Antibody design against a Nocardiopsis DUF4440 domain-containing protein

Target sequence: MDPTSAVHEAITAEMRLLEPDLRADPTRARALLAPDFTEYGSSGTVYDRAAILDLLQHHNSGPAVRHRPHVHHMAGRQLAPGLVQLTYTTSTTGHRSLRSSLWRQDSDHTWRCFFHQATPTRP

Starting antibody Fv: VH: EVQLQQSGPELVKPGASVKISCKASGYTFTSGQMHWVKQSHGKSLEWVGYTIPNIGYAGYNQKFKSKATLTLDNSSRTAYMELRSLTSEDSAVYYCVRDSDRNPFEAFAYWGQGTTLTVSS VL: DIKMTQSPSSMYASLGERVTITCKASQGIDGELSWFQQKPGKSPKTLIYRASNLKDGVPSRFSGSGSGQDYSLTISSLEYEDMGIYYCLQSDLYPLTFGAGTKLELK

This is the structural model for those sequences.
Amino acid sequence: MDPTSAVHEAITAEMRLLEPDLRADPTRARALLAPDFTEYGSSGTVYDRAAILDLLQHHNSGPAVRHRPHVHHMAGRQLAPGLVQLTYTTSTTGHRSLRSSLWRQDSDHTWRCFFHQATPTRP
Amino acid sequence: EVQLQQSGPELVKPGASVKISCKASGYTFTSGQMHWVKQSHGKSLEWVGYTIPNIGYAGYNQKFKSKATLTLDNSSRTAYMELRSLTSEDSAVYYCVRDSDRNPFEAFAYWGQGTTLTVSS
Amino acid sequence: DIKMTQSPSSMYASLGERVTITCKASQGIDGELSWFQQKPGKSPKTLIYRASNLKDGVPSRFSGSGSGQDYSLTISSLEYEDMGIYYCLQSDLYPLTFGAGTKLELK
Repeated sequence: MDPTSAVHEAITAEMRLLEPDLRADPTRARALLAPDFTEYGSSGTVYDRAAILDLLQHHNSGPAVRHRPHVHHMAGRQLAPGLVQLTYTTSTTGHRSLRSSLWRQDSDHTWRCFFHQATPTRP
Repeated sequence: EVQLQQSGPELVKPGASVKISCKASGYTFTSGQMHWVKQSHGKSLEWVGYTIPNIGYAGYNQKFKSKATLTLDNSSRTAYMELRSLTSEDSAVYYCVRDSDRNPFEAFAYWGQGTTLTVSS
Repeated sequence: DIKMTQSPSSMYASLGERVTITCKASQGIDGELSWFQQKPGKSPKTLIYRASNLKDGVPSRFSGSGSGQDYSLTISSLEYEDMGIYYCLQSDLYPLTFGAGTKLELK
């Protein structure tokens, strides 16, 4: 497997999850998240896939669309065949977060995120 | 050890409102989600909705959105469910339920003891 | 909403028998299924999470299996204390939904 191709696919998928139209569609968003998906949110709450999909759908009906995060310093590395780590920073009005995601390629060759963590920083 | 202690039984008249409490102990209240479940007269369990303490978010089953209001008091580690415009169909046992904070894959790991609500004239 | 069809609605079985209860989801739920036991006058108690994982403290005679839309709970050798009502829950998508329950009675 080509490490550059794996990292590129994971970055592409991560950026799709940040798009407002995909986030508002729980069927499409679910397709990018593993069943065992876990998020350690910036508030210190642990979320499973179902809760994240509910929050994504709930937050895309107005102000959330207007406040898309700006992505900075996106980087990826392949930790093992079919396993990619992404790190990046997001910023919105008054909020900055360091982020890490883990992406796994399933047996059907589909990439799915199974872990995300956000650490808030001061502006 | 995780414990969810609910308020006691309620006997109320139709048209009234009631507020059921669920006090959590034995772990960090704000690290996870609290769910509410209705069980009426031996019928199947119904999910009412949930709350996320750290962000003050409440999500609802659409069936209950006009009936229930879910709130939190983080300082007292207590979740609340208010039921309004009560009818006999609201008579049920109501549970607060918590997912595991040590195993995020373990849904509905801890249940309160239940609060029996009886709506009668 | 994901509909959970649980079968049978009730059953009788003898001590030592193998018992199987099923749940079918109206769509694939990726193994996000839990099983609960409820005894009269008590809160439900979690037995199985994520289709096949036995919760700590639950006897090993309980097991879960299934994928996609079709899931089963099996008691390999029924004991007196297993009497009660069993429920499944899908936790794949909100609203979370339960099966209608299976009342297990001893002969």

The target is a DUF4440 domain-containing protein from Nocardiopsis. The site spans strand residues (T38, Y40, G44 to D48, R112), helical residues (R30, R49 to A51, L53 to L55, H58) and loop residues (P35, D36, S43). All structures and binding outcomes described here are computational estimates, and none has been measured.

Antibody residues carry the label VH or VL, and numbering runs sequentially along each chain. Each variant is made from the best design so far, called the parent, and is compared with it.

1. VL I29P puts proline into CDR-L1, replacing an isoleucine that only grazes target R30. The variant comes out far behind in the prediction, and the starting design remains the parent. No reliable bound arrangement emerges, so the new contacts are unknown. Since the isoleucine makes so little direct contact, the damage may be indirect: proline restricts the backbone and could displace the neighboring VL D30, which forms salt bridges with the target.

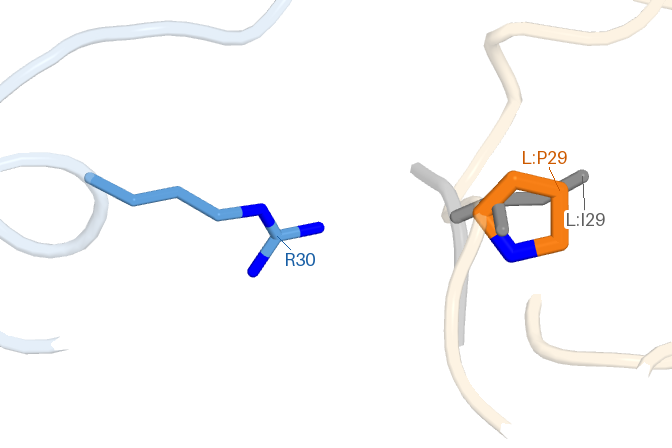
VL I29P overlaid on the parent's pose near target R30, with the old side chain in gray, the new one in orange and the target in blue. The close-ups each come from a single predicted structure, whose polar contacts are dashed; a bond that most other predictions lack is treated as absent in the text.

2. VL R50Q and VL D92E are made together. The CDR-L2 arginine rests against target D36, while the CDR-L3 aspartate forms salt bridges with target R30 and R49. The calculation strongly disfavors the pair and cannot place the antibody with confidence. Glutamate keeps the negative charge but carries it farther from the backbone, and glutamine removes a positive charge beside an acidic target residue. Either change could be responsible.

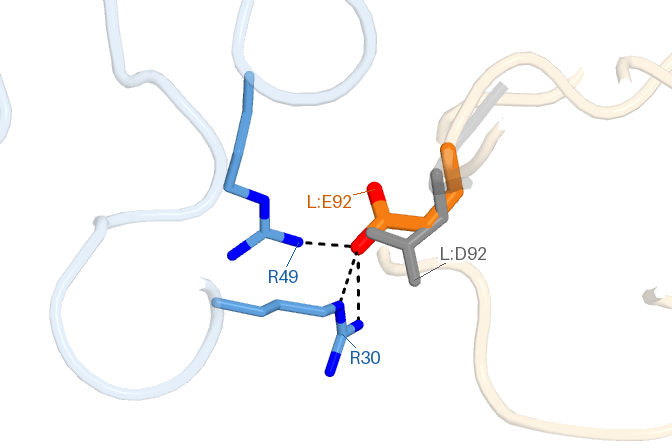
VL D92E with target R30 and R49.

3. This variant combines VH Y50W with VL R50F. The tyrosine, in CDR-H2, lies against target D54 and hydrogen bonds to it, and the arginine contacts target D36. The result is a much poorer predicted binder, with no dependable model of the complex. Tryptophan is bulkier than tyrosine and lacks its hydroxyl, while phenylalanine offers no charge to an aspartate. Both plausibly suit their acidic neighbors less well, but their effects cannot be separated.

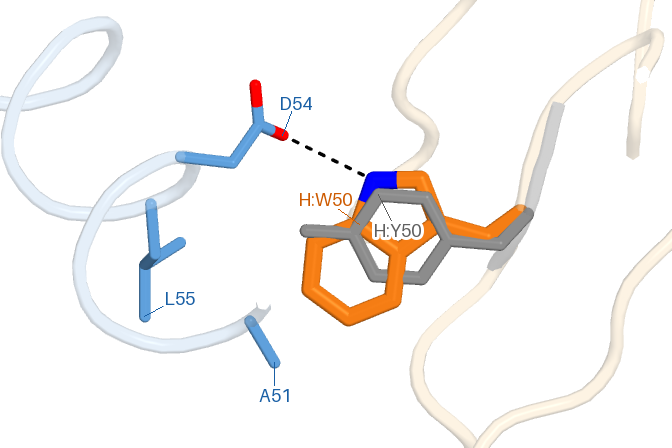
VH Y50W with target A51, D54 and L55.

4. VL D30N changes a CDR-L1 aspartate that forms salt bridges with target R30 and R49 and sits against target P35. The variant falls far behind in the prediction, and its position on the target becomes uncertain. Asparagine is nearly the same size and shape as aspartate but is neutral, so this single replacement suggests that the negative charge itself matters beside the target's arginines.

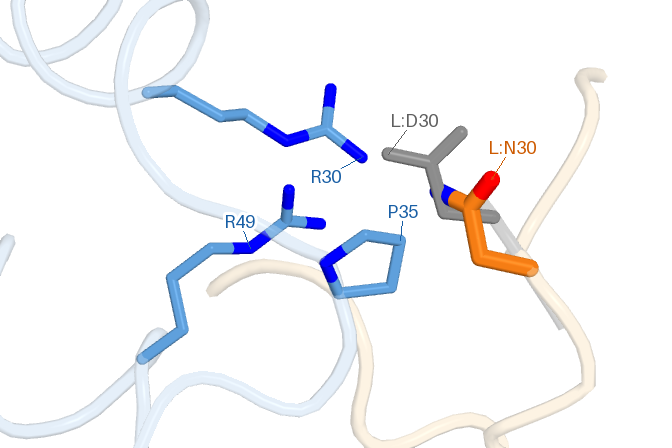
VL D30N with target R30, P35 and R49.

5. VH N54Q lengthens a CDR-H2 side chain that touches target S43 and hydrogen bonds to both the S43 backbone and target T45. The calculation heavily disfavors it, leaving no trustworthy complex to inspect. The amide group survives, so the likely problem is reach. Hydrogen bonds depend on distance and direction, and an extra methylene can disturb both or crowd the loop.

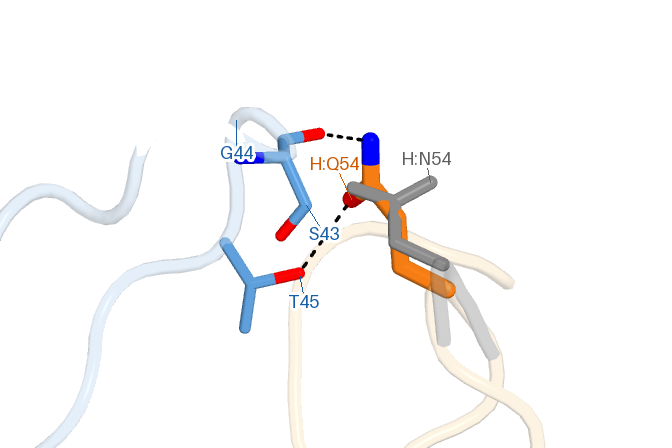
VH N54Q with target S43, G44 and T45.

6. VL D30F is paired with VL R50K. In the parent, the aspartate bridges to target R30 and R49 and touches P35, and the arginine lies beside target D36. This is a far poorer predicted binder, without a well-defined binding arrangement. Lysine preserves the positive charge, whereas phenylalanine removes the acid. Variant 4 makes the lost acid the leading suspect, although a cost from lysine cannot be excluded.

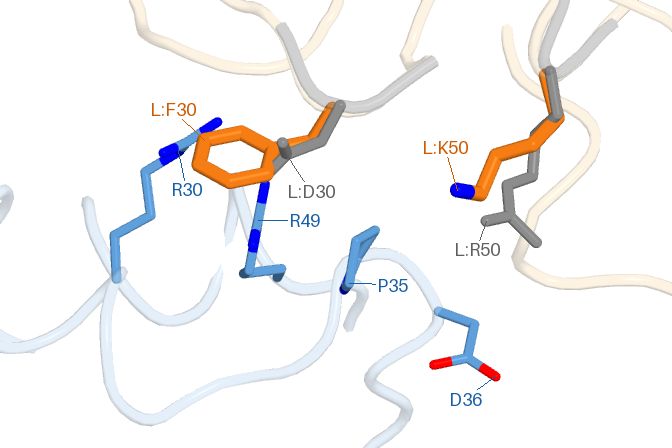
VL D30F and VL R50K overlaid on the parent's pose, with target R30, P35, D36 and R49.

7. VH A107R replaces a CDR-H3 alanine that has no consistent contact with the target. The modelled interface improves, and this variant becomes the parent. The arginine forms a salt bridge with target D48, and a close approach between that residue and the similarly charged VH D99 disappears. The gain probably comes from giving an acidic target residue a partner, perhaps helped by reduced repulsion.

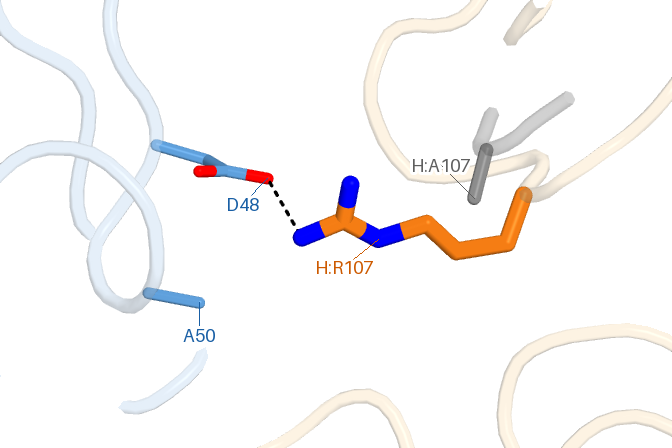
VH A107R with target D48 and A50.

8. VL Y94G removes a CDR-L3 ring that lies across A50, A51 and D54 on a target helix. The variant comes out behind in the prediction and is set aside. Glycine makes no lasting contact. Elsewhere, VH Q33 gains a hydrogen bond to target D48, VH D99 again approaches that acid, and VH Y57 loses a contact it has in the parent with target H59. The simplest inference is that the small helical alanines need a larger side chain to cover them.

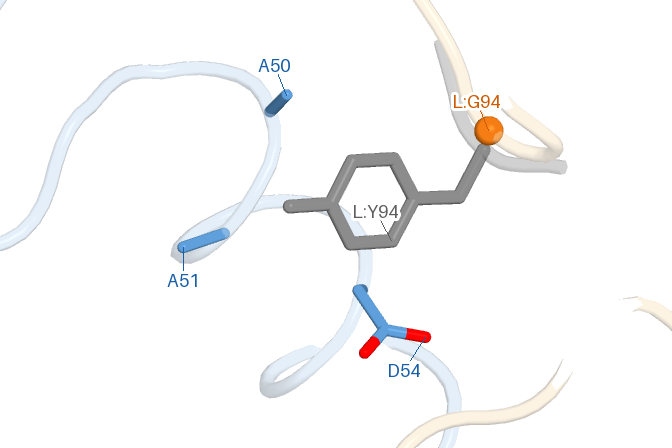
VL Y94G with target A50, A51 and D54.

9. VL Y94F removes only the hydroxyl from the same tyrosine, which covers target A50, A51 and D54. Predicted binding is essentially unchanged, and the parent keeps tyrosine. Phenylalanine contacts the same residues, suggesting that the ring does the work. As with glycine, VH D99 nears target D48 and VH Y57 leaves target H59, so those shifts are unlikely to explain the loss in variant 8.

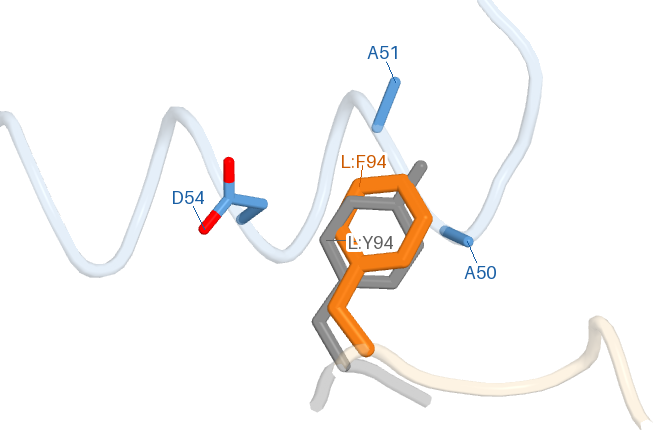
VL Y94F with target A50, A51 and D54.

10. VL R50N accompanies VL D92W. In the current parent, the arginine only brushes target P35 and D36, while the aspartate retains its salt bridges with target R30 and R49. The pair is strongly disfavored by the calculation, which finds no convincing placement. Tryptophan cannot form those salt bridges and needs much more room. That is a plausible cause, but the simultaneous loss of VL R50 prevents a firm assignment.

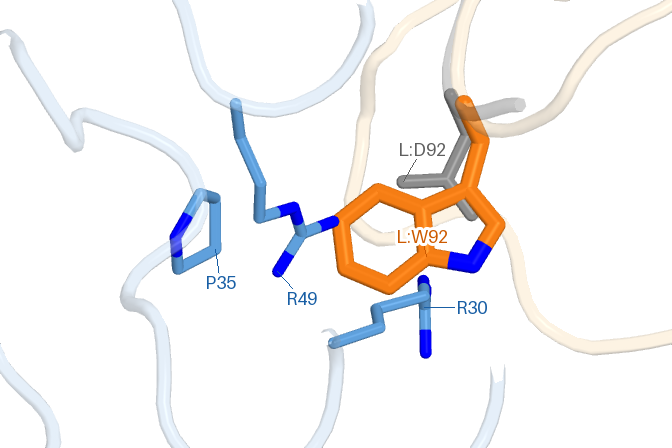
VL D92W overlaid on the parent's pose, with target R30, P35 and R49.

11. VH P104E replaces a CDR-H3 proline that makes no persistent target contact in this parent. The modelled interface deteriorates, so proline stays. Glutamate comes to rest against target T38, while VH Y57 loses touch with target H59. These contacts do not readily explain the result. Proline may help shape the loop, or another acid may be unwelcome on a surface that includes target D36 and D48.

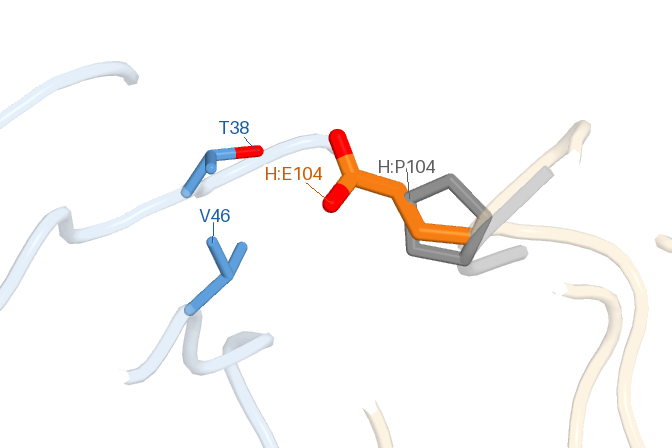
VH P104E with target T38 and V46.

12. VH Y57T shortens a CDR-H2 residue that hydrogen bonds to target D54 and leans against target L55 and H59. The variant is a poorer predicted binder and is not kept. Threonine retains only a glancing contact with target L55. It has a hydroxyl too, but apparently lacks the length to deliver it to target D54 and the broad surface to cover the helix.

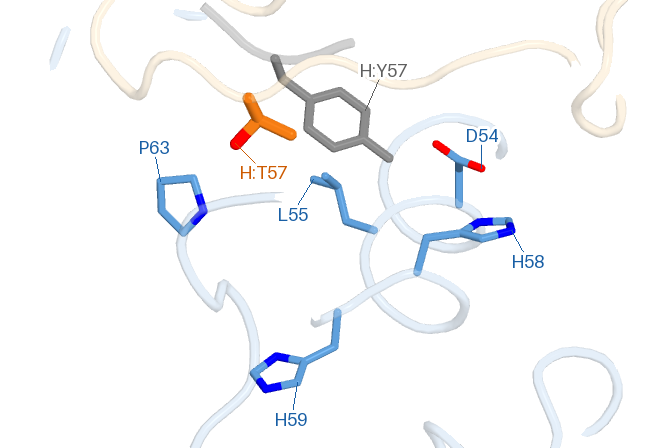
VH Y57T with target D54, L55, H58, H59 and P63.

13. VL Y94W enlarges the ring that rests on target A50, A51 and D54. In the prediction it comes out far behind, and no reliable complex is obtained. Taken with glycine and phenylalanine, this suggests a preferred size and shape. A single six-membered ring fits, having no side chain leaves the helix uncovered, and the fused rings of tryptophan probably crowd the site.

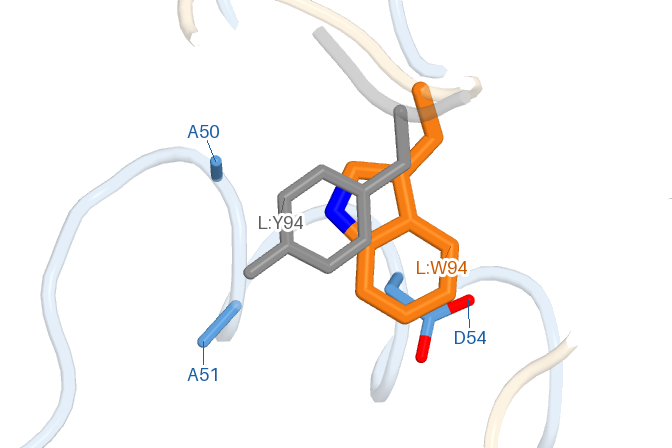
VL Y94W with target A50, A51 and D54.

14. VH R107H exchanges the arginine that forms a salt bridge with target D48. The calculation puts the variant about level with the parent, and arginine is retained. Histidine makes a hydrogen bond to the same aspartate. Because histidine is usually mostly neutral, the useful feature here may be a polar group that reaches target D48, as alanine cannot, with a full positive charge being optional.

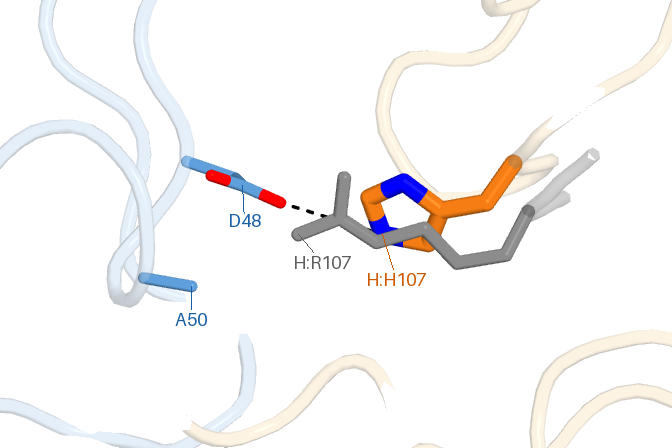
VH R107H with target D48 and A50.

15. VH Q33H changes a CDR-H1 glutamine that now only skims target D48 and A51. The variant comes out ahead in the prediction and becomes the parent, carrying VH R107 with it. Histidine hydrogen bonds to the backbone of target V46, a contact that glutamine makes in the starting design but not in the immediate parent. The less flexible ring may hold its polar group more steadily against the strand.

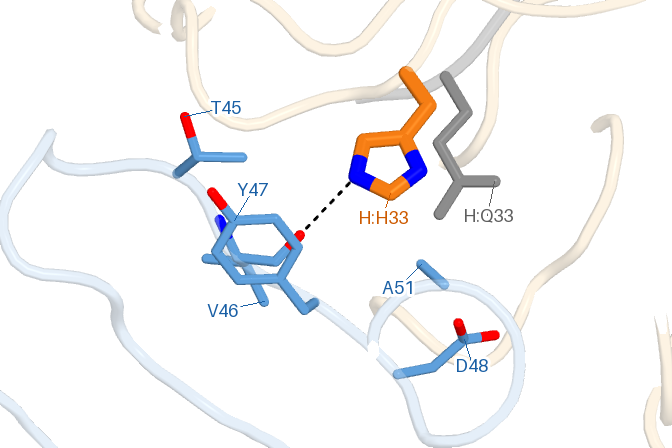
VH Q33H with target T45, V46, Y47, D48 and A51.

16. VH S31N in CDR-H1 is combined with VH N103T in CDR-H3. The serine lightly touches target G44, T45 and V46, and the asparagine has no regular target contact. The pair gives a better predicted binder, and both replacements pass into the parent. VH N31 lies against target V46, and VH T103 against target T38. VH F105 shifts from target D36 to V46 and D48, while VH N54 gives up its hydrogen bond to the target S43 backbone. Closer packing over the strands may outweigh that loss, but neither replacement can be credited alone.

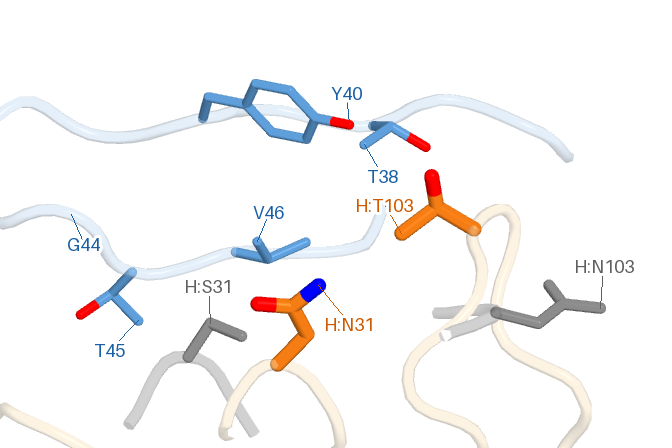
VH S31N and VH N103T with target T38, Y40, G44, T45 and V46.

17. VH I52W replaces a CDR-H2 isoleucine nestled against target Y47 and L55. The modelled interface deteriorates sharply, and the parent stands. Tryptophan still touches both residues and also reaches target A51, but VH H33 loses its hydrogen bond to the target V46 backbone, and VH I55 separates from target Y47. The large ring seems to gain its own contact by pushing its neighbors away from theirs.

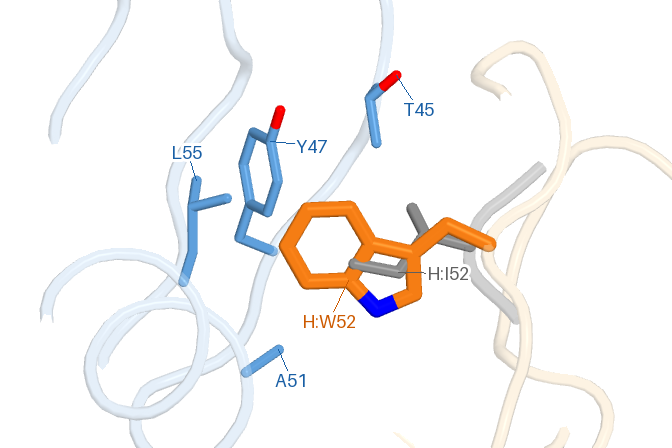
VH I52W with target T45, Y47, A51 and L55.

The best design overall is variant 16, which carries VH S31N, Q33H, N103T and A107R with an unchanged VL. It is a far better predicted binder than the starting design, and its interface is modelled with confidence.

Final antibody Fv: VH: EVQLQQSGPELVKPGASVKISCKASGYTFTNGHMHWVKQSHGKSLEWVGYTIPNIGYAGYNQKFKSKATLTLDNSSRTAYMELRSLTSEDSAVYYCVRDSDRTPFERFAYWGQGTTLTVSS VL: DIKMTQSPSSMYASLGERVTITCKASQGIDGELSWFQQKPGKSPKTLIYRASNLKDGVPSRFSGSGSGQDYSLTISSLEYEDMGIYYCLQSDLYPLTFGAGTKLELK

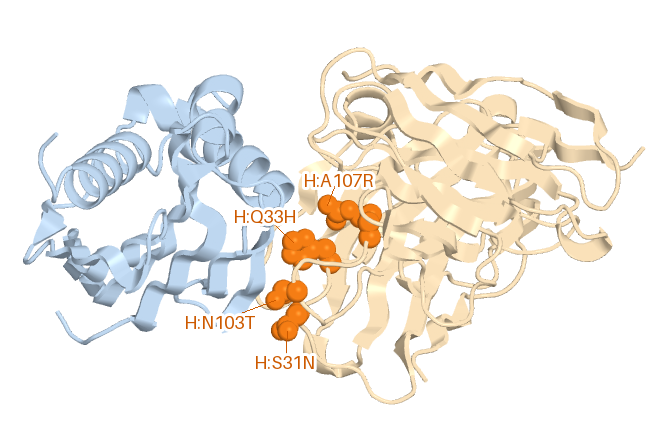
The whole final complex, with the target in pale blue, the antibody in pale orange and the side chains that differ from the start as orange spheres.

Opposite the target's arginines, the predictions favor keeping short acidic side chains. VL D30 and VL D92 both form salt bridges with target R30 and R49, and VL D30 also reaches target R112 in the final model. The evidence is clearest at VL 30, where even a neutral amide is strongly disfavored. VL D92 and VL R50 change only in paired replacements, so their individual importance is unresolved.

Along the target strands, the predictions favor well-placed polar groups and close packing. VH 107 suits arginine or histidine as a partner for target D48, and VH 33 suits histidine directed at the target V46 backbone. VH N31 and VH T103 are favored as a pair, lying against target V46 and T38, with VH F105 covering target V46 and D48.

Over the target helix, the preference is for rings of moderate size. Tyrosine or phenylalanine at VL 94 covers target A50 and D54, while VH Y50 and VH Y57 hydrogen bond to D54 and the compact VH I52 fits against target Y47 and L55. The calculations argue against tryptophan at VH 52 or VL 94, against trimming away the rings at VH 57 or VL 94, and against lengthening VH N54. They also disfavor proline at VL 29 and glutamate at VH 104, which suggests that even loop positions with little direct contact help support this interface.